# Substitutions in a minibinder against a type I restriction enzyme R protein domain

The surface covered by this binder was formed by a helix, the loop leading into it and neighboring strands, with aromatic side chains flanked by charged ones. It belonged to a Bacteroidota protein annotated as a type I restriction enzyme R protein N-terminal domain-containing protein. All structures and outcomes here were computed, and none was measured.

Target sequence: MKKLNLPAYDYKLRKQGERFYIFDPVRRKWLLLTPEEWVRQHLLHYLMGQLGYPRGLITTETGLRYNGMQRRSDLLVRDAQGAPYLLAECKAPEVALTEAVFRQVSAYNHIIKAPLLLISNGLQHFCCRFEQEHERWHFLPEIPPVGGVKKLPVGAAFFRYRSFRNGKY

Starting binder sequence: MLTKEEKFDQAFLSLVKFLLKNGKIYFDIDELEEMKKLAKELLKSNKTAEEFAKEFLSKLGVDFDEEFLKKAEEFYKKFQ

The two are predicted to dock like this:
Amino acid sequence: MKKLNLPAYDYKLRKQGERFYIFDPVRRKWLLLTPEEWVRQHLLHYLMGQLGYPRGLITTETGLRYNGMQRRSDLLVRDAQGAPYLLAECKAPEVALTEAVFRQVSAYNHIIKAPLLLISNGLQHFCCRFEQEHERWHFLPEIPPVGGVKKLPVGAAFFRYRSFRNGKY
Amino acid sequence: MLTKEEKFDQAFLSLVKFLLKNGKIYFDIDELEEMKKLAKELLKSNKTAEEFAKEFLSKLGVDFDEEFLKKAEEFYKKFQ
Repeated sequence: MKKLNLPAYDYKLRKQGERFYIFDPVRRKWLLLTPEEWVRQHLLHYLMGQLGYPRGLITTETGLRYNGMQRRSDLLVRDAQGAPYLLAECKAPEVALTEAVFRQVSAYNHIIKAPLLLISNGLQHFCCRFEQEHERWHFLPEIPPVGGVKKLPVGAAFFRYRSFRNGKY
Repeated sequence: MLTKEEKFDQAFLSLVKFLLKNGKIYFDIDELEEMKKLAKELLKSNKTAEEFAKEFLSKLGVDFDEEFLKKAEEFYKKFQ
């Protein structure tokens, strides 16, 4: 599998016939190992292990609908009250992250209503926060750790000071 | 396989991500489109990599830091 720009972790692989499977600790299932699933599992472990997001608040099962031939690459983090908090769209590493991907995820998020969006192909990661006062998605320099949307990096905050932080993140 | 436009978008996002992480710019998704349009306009001009980098960063209000100039020049050379 391709080396990612995400921390290595102790992933579990299983071979069955000619196919490889990777263990998903959130769903407690063996999933077919694809490049996209490779990214999702690495991002999942980064969120839990480095950024402190609780496993019990993360769902790797996807949104309201699948067509019968495609699975959406969703990862949803909920806050302590069970409300949607961060929606991640995972792509295979060879897929370019483009503006269209952001628009697609934001359109789907109209149903989910998470205040944070994350787009990743395992090599590049972009996180956006919804700014209520201007009703716009703006980019964050980093994926925030659990409980960490309380402060922006110094450079990123100075232009708009605190207009998008009228409440707690 | 990536299209030419997708390769451009990927490289452009990498450049602006670098600027964002270093705290030099702040933008939303619509502003990203405006920055991309600016980059495309400058690429159509008959400019050197240095001229592109200086004009692009100047129009974004980013200081002429040598590291940022180099990143912008590297982006330009990919699409020359």

The 80-residue binder laid its first helix across the target, with L13 against target L97, T98 and F126, and L20 against target F139, L140 and P141. In the following loop, F27 made a backbone hydrogen bond with target F139. The second helix set I29 among target F102, R103, W137 and F139.

## Trial 1: D9F and Y26F

With D9F and Y26F, the design was inferior by the score to the starting baseline. Binder D9 had rested on target T98, and Y26 had hydrogen-bonded to target H138. Both substitutions removed polar groups, but the variant could not be placed reliably, leaving the cause open.

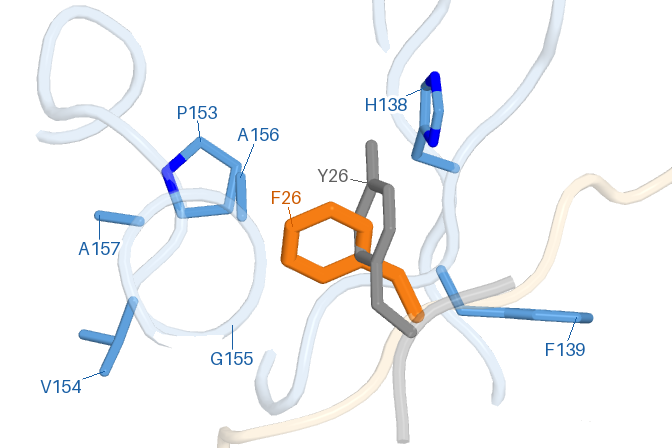
Y26F near target H138, F139 and P153, with the old side chain gray, the new one orange and target residues blue. Only one of the repeated predictions is pictured each time, with dashes for its possible hydrogen bonds; only those that persist from model to model count as bonds in the text.

## Trial 2: L2M and Y26E

L2M with Y26E scored about level with the baseline and was not kept. The binder shifted, and residue 2 left target A96 to graze E94. Glutamate at loop position 26 gave up the tyrosine's hydrogen bond to target H138 and lay against F158, suggesting that this bond was dispensable.

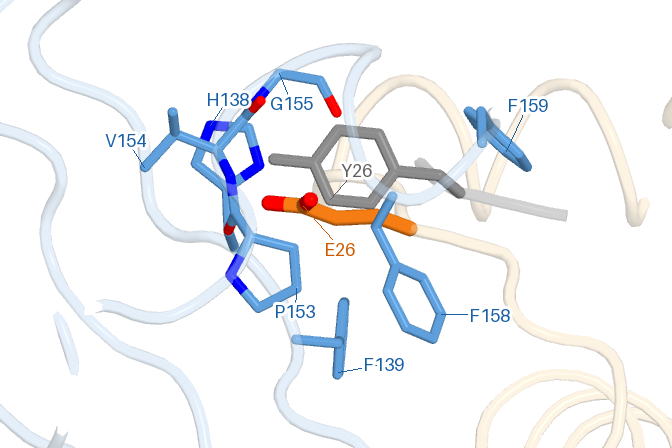
Y26E with target H138, F158 and F159.

## Trial 3: L20K and E33D

The pair L20K and E33D proved inferior to the baseline. Lysine brought a charge where leucine had met nonpolar target F139, L140 and P141, plausibly a poor match. Aspartate shortened an acidic side chain that had sat beside target E99. No dependable pose emerged to distinguish these effects.

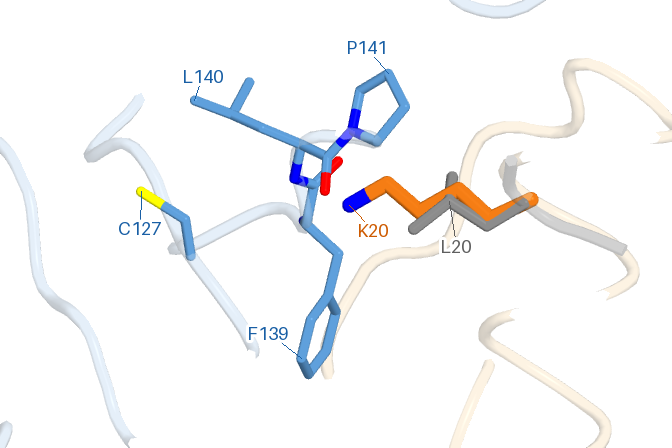
L20K, laid onto the earlier design's pose, beside target F139, L140 and P141.

## Trial 4: S14T and I29V

S14T and I29V left the score essentially unchanged, so the baseline stood. In the first helix, T14 hydrogen-bonded to target Q124, which serine had only brushed. The smaller V29 lost target F102 and R103 but gained a backbone hydrogen bond with W137, while binder Y26 left target H138. Gains and losses may have cancelled.

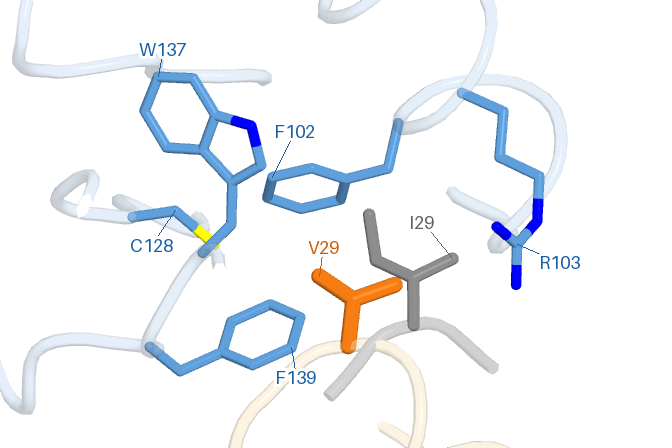
I29V among target F102, R103, W137 and F139.

## Trial 5: L2M and D28T

Together, L2M and D28T were far superior by the score and became the baseline. D28 had formed a salt bridge with target R136, whereas T28 lay along R136, W137 and H138. M2 only skimmed target E94 and A96. Elsewhere, binder L13 moved from target T98 to F102, and Y26 from target H138 to P153 and A156.

Threonine favors extended backbones and probably suited this strand. It seemed the likelier contributor, since L2M had appeared in a neutral pair, but it was not tested alone.

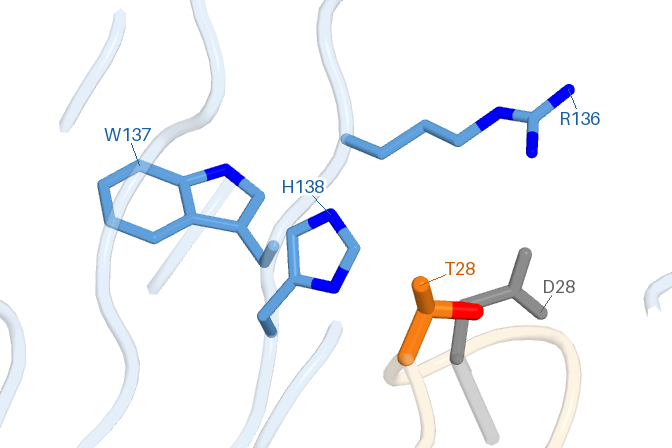
D28T alongside target R136, W137 and H138.

## Trial 6: S14T and L20M

Against the new baseline, S14T with L20M was inferior. Residue 14 hydrogen-bonded to target Q124 both before and after. M20 retained target F139 and P141 but lost L140, and binder L13 and K17 shifted from target F102 and F126, respectively, to F139. Flexible methionine may have seated the helix less well than leucine.

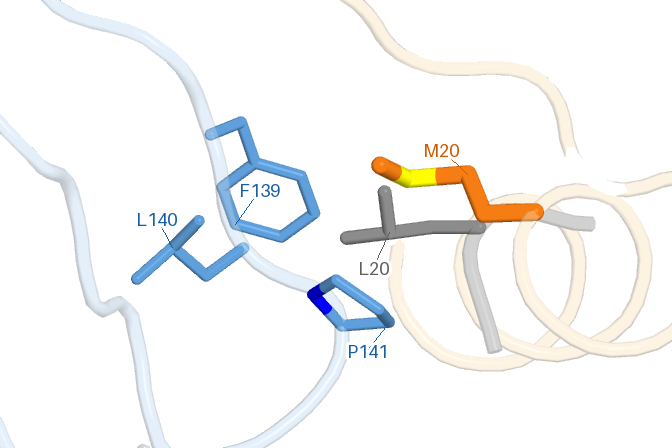
L20M with target F139, L140 and P141.

## Trial 7: K17Q and K36I

K17Q and K36I gave a superior score, and both were carried forward. Like the lysine, Q17 hydrogen-bonded to the backbone of target H125 and leaned on F126. In the second helix, I36 still touched target E99 but could not form the old salt bridge. Binder Y26 also lost target P153 and A156, and E31 lost target F159. These contacts did not explain the gain.

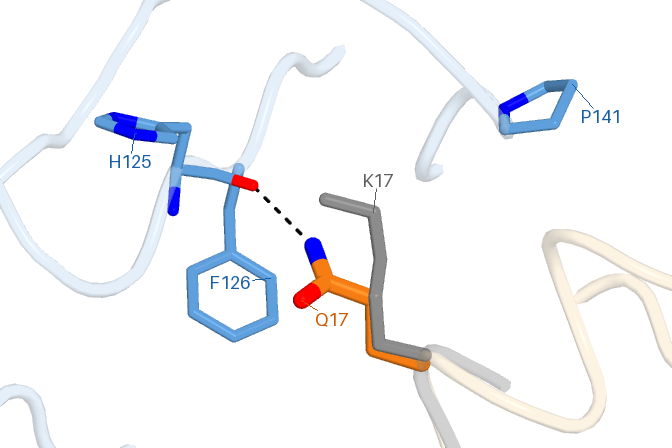
K17Q near target H125, F126 and P141.

## Trial 8: T28K and I29V

The variant carrying T28K and I29V was far inferior. K28 put a positive charge beside target R136, and V29 no longer reached target F102 or R103. The binder shifted, taking L20 off target L140 and P141, while D30 switched its salt bridge from target R103 to R136. Because I29V had been tolerated in trial 4, charge repulsion was the more plausible cause.

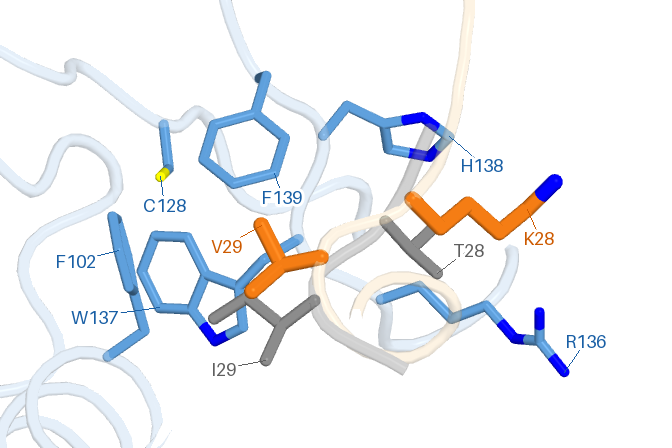
T28K and I29V near target R136, W137 and F139, with the old binder laid onto the new pose.

## Trial 9: I29L and E31D

I29L plus E31D was comparable to the baseline and was not adopted. L29 preserved the backbone bond to target W137 and contact with F102, R103 and F139, although its packing against C128 and W137 went. In the second helix, residue 31 traded target F158 and a salt bridge with R162 for contact with F159. Leucine apparently filled enough of the aromatic site.

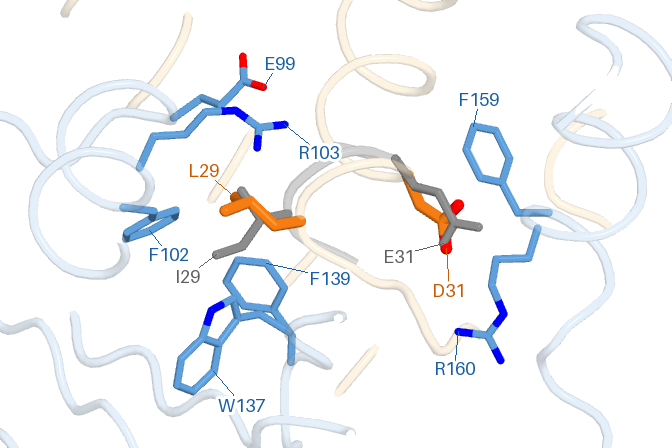
I29L and E31D with target F102, W137, F139 and F159.

## Trial 10: E6D and L20F

By the score, E6D with L20F was far inferior. Residue 6, early in the first helix, still met target A96, and F20 touched the same target F139, L140 and P141 as leucine. The unchanged partners offered no explanation, though the rigid ring may have fitted poorly.

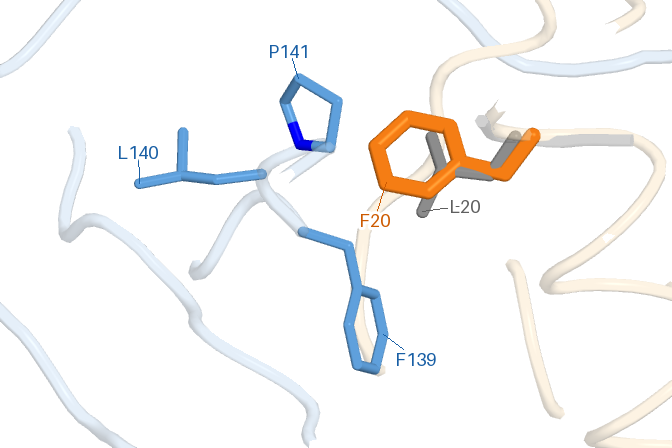
L20F beside target F139, L140 and P141.

## Trial 11: F27T and D30Y

Introducing F27T and D30Y made the design inferior by a wide margin. T27 kept the backbone bond to target F139 but lacked the ring's packing against F139 and F158. Y30 rested on target R136, replacing a salt bridge to R103. Binder L20 also lost target L140 and P141, and E31 its bridge to target R162. Lost packing and lost charge pairing could both have mattered.

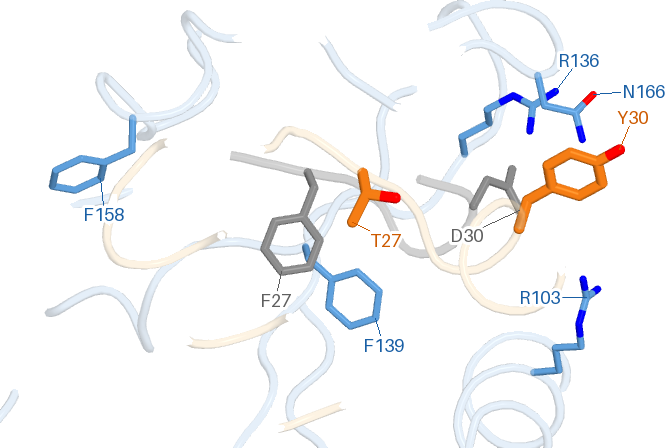
F27T and D30Y with target R103, R136, F139 and F158.

## Trial 12: T28V and L60I

T28V and L60I were far inferior to the baseline. Valine, shaped like threonine but lacking its hydroxyl, still lay along target R136, W137 and H138. In the third helix, residue 60 exchanged glancing contacts with target F158 and Y161 for one with F164. Binder I29 lost target R103, and E31 its bridge to target R162. The hydroxyl may have mattered, or β-branched isoleucine may have disturbed the helix.

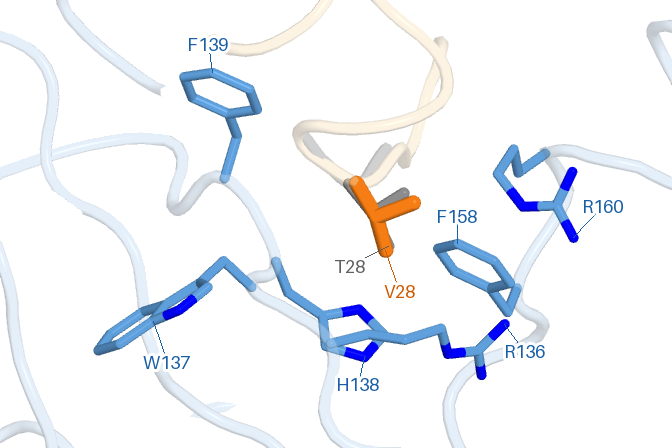
T28V alongside target R136, W137 and H138.

## Trial 13: Q17Y and K59I

The score hardly moved with Q17Y and K59I, and neither was retained. Y17 stayed on target F126 but hydrogen-bonded to the backbone of L140 and P141 instead of H125. In the third helix, I59 settled against target Y161 and F164, where lysine had only grazed Y161. Losses along the first helix, including L13 against target L97, may have offset this.

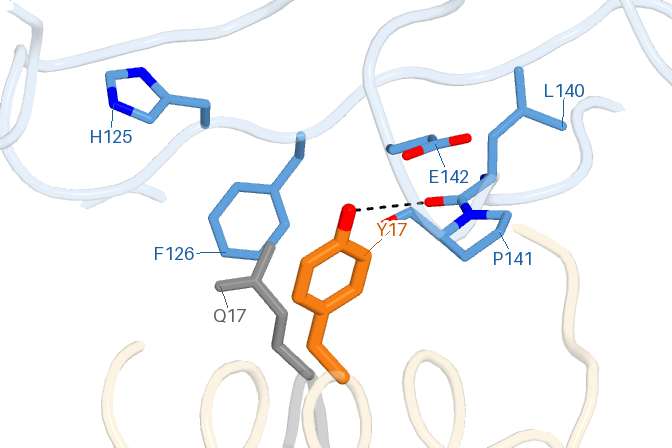
Q17Y among target H125, F126, L140 and P141.

## Trial 14: E6F and L20Y

A far inferior score followed from E6F and L20Y. Large rings replaced the glutamate on target A96 and the leucine on target F139, L140 and P141, and the complex could no longer be modelled with confidence. Crowding at position 20 would agree with trial 10, but position 6 changed both times too.

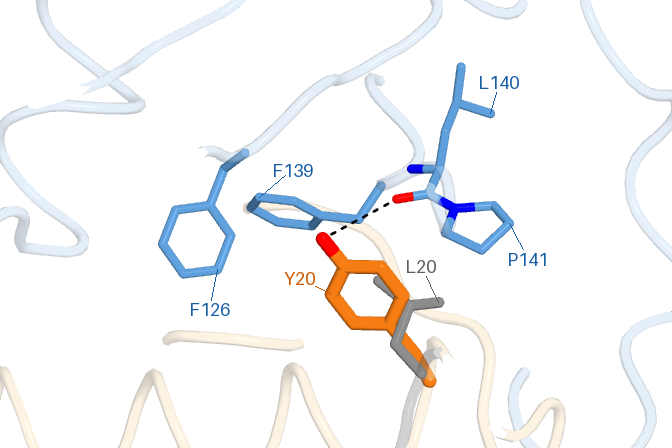
L20Y near target F126, F139, L140 and P141.

## Trial 15: D9E and S14A

D9E combined with S14A was superior and replaced the baseline. The longer E9 kept its contact with target T98 and added a hydrogen bond to the backbone of E99. A14 gave up serine's hydrogen bond to target Q124, and binder E31 lost its bridge to target R162. The new bond may have helped, as may the greater helix preference of both new residues.

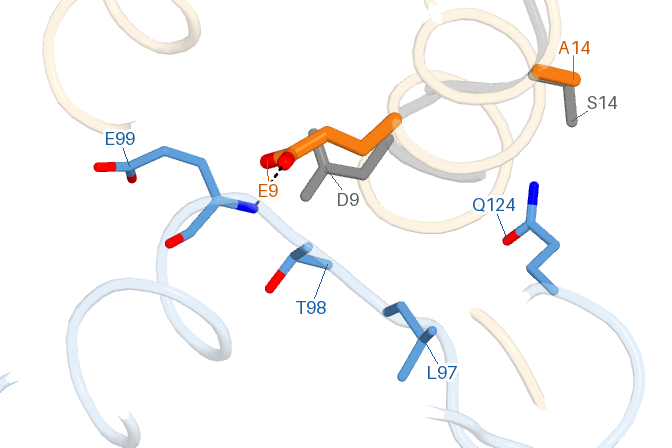
D9E and S14A with target T98, E99 and Q124.

## Trial 16: Q17T and E33N

Q17T and E33N came out inferior by the score. The short T17 lost the bond to the backbone of target H125 and scarcely reached F126. N33 removed a like charge beside target E99 but also the salt bridge to R103. Either lost interaction could have outweighed that relief.

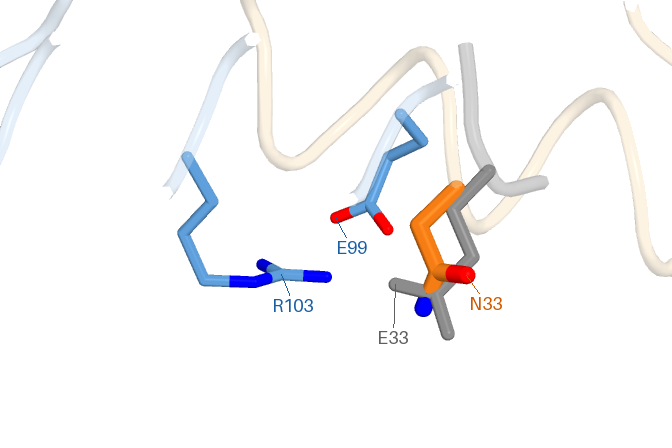
E33N near target E99 and R103.

## Trial 17: L32F and L60I

With L32F and L60I, the design was far inferior. In the second helix, F32 met target E99, F102 and F139 just as leucine had, and residue 60 had no consistent target contact before or after. The contacts left the drop unexplained. The ring may have been too bulky, but L60I had also accompanied the large drop in trial 12.

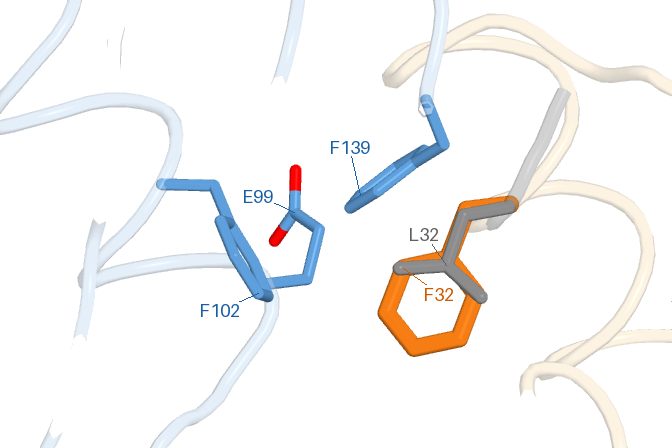
L32F with target E99, F102 and F139.

## Trial 18: I29L and E31D

Repeated on the current baseline, I29L and E31D again scored about even and were not kept. L29 held target F102, R103 and F139 and the backbone bond to W137, while losing packing on C128 and W137. Neither acid at binder position 31 engaged the target steadily, which probably made that exchange unimportant.

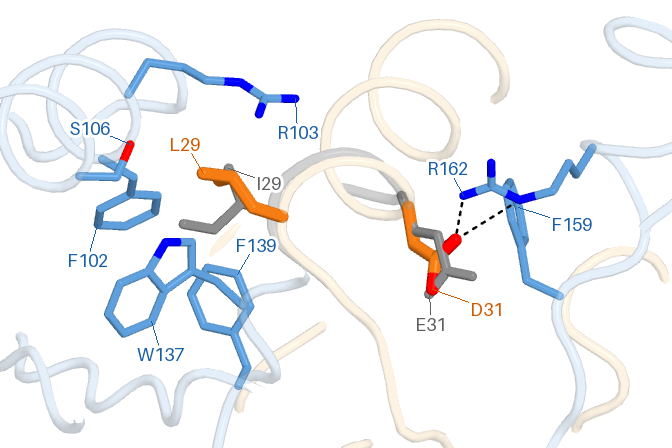
I29L and E31D with target F102, R103, W137 and R162.

## What this target wants from a binder

The best design came from trial 15 and carried L2M, D9E, S14A, K17Q, D28T and K36I. It was far superior to the start by the score, and its interface was predicted with confidence.

Final binder sequence: MMTKEEKFEQAFLALVQFLLKNGKIYFTIDELEEMIKLAKELLKSNKTAEEFAKEFLSKLGVDFDEEFLKKAEEFYKKFQ

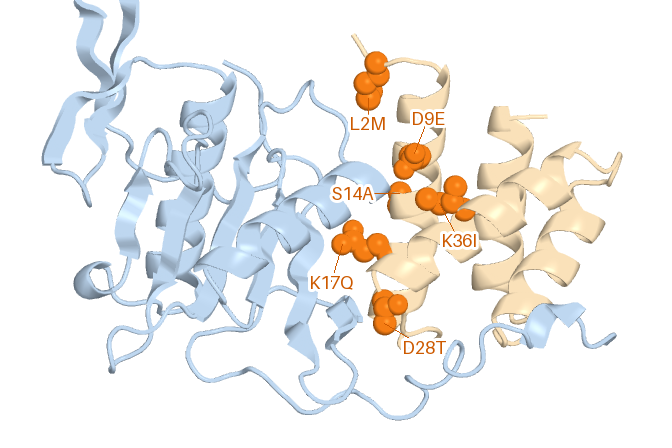
The final complex, with the target pale blue, the binder pale orange and side chains that differ from the start as orange spheres.

The predictions favored a nonpolar center of binder L13, L20, F27, I29 and L32 over target F102, F126, W137, F139 and P141. Position 29 accepted leucine as well as isoleucine, whereas every variant replacing L20 was inferior. Backbone bonds from binder 27 and 29 tied onto the target strand, with threonine the favored residue between them.

Around that center, the predictions favored polar side chains long enough to reach the target backbone, such as binder E9 and Q17, and acids at 30 and 33 facing target R103. They disfavored lysine, methionine or aromatics at 20, a positive charge beside target R136, loss of the ring at 27 and a short side chain at 17. Valine at 28, phenylalanine at 32 and isoleucine at 60 were also suspect. Because substitutions always came in pairs, each of these single-position preferences remained an inference.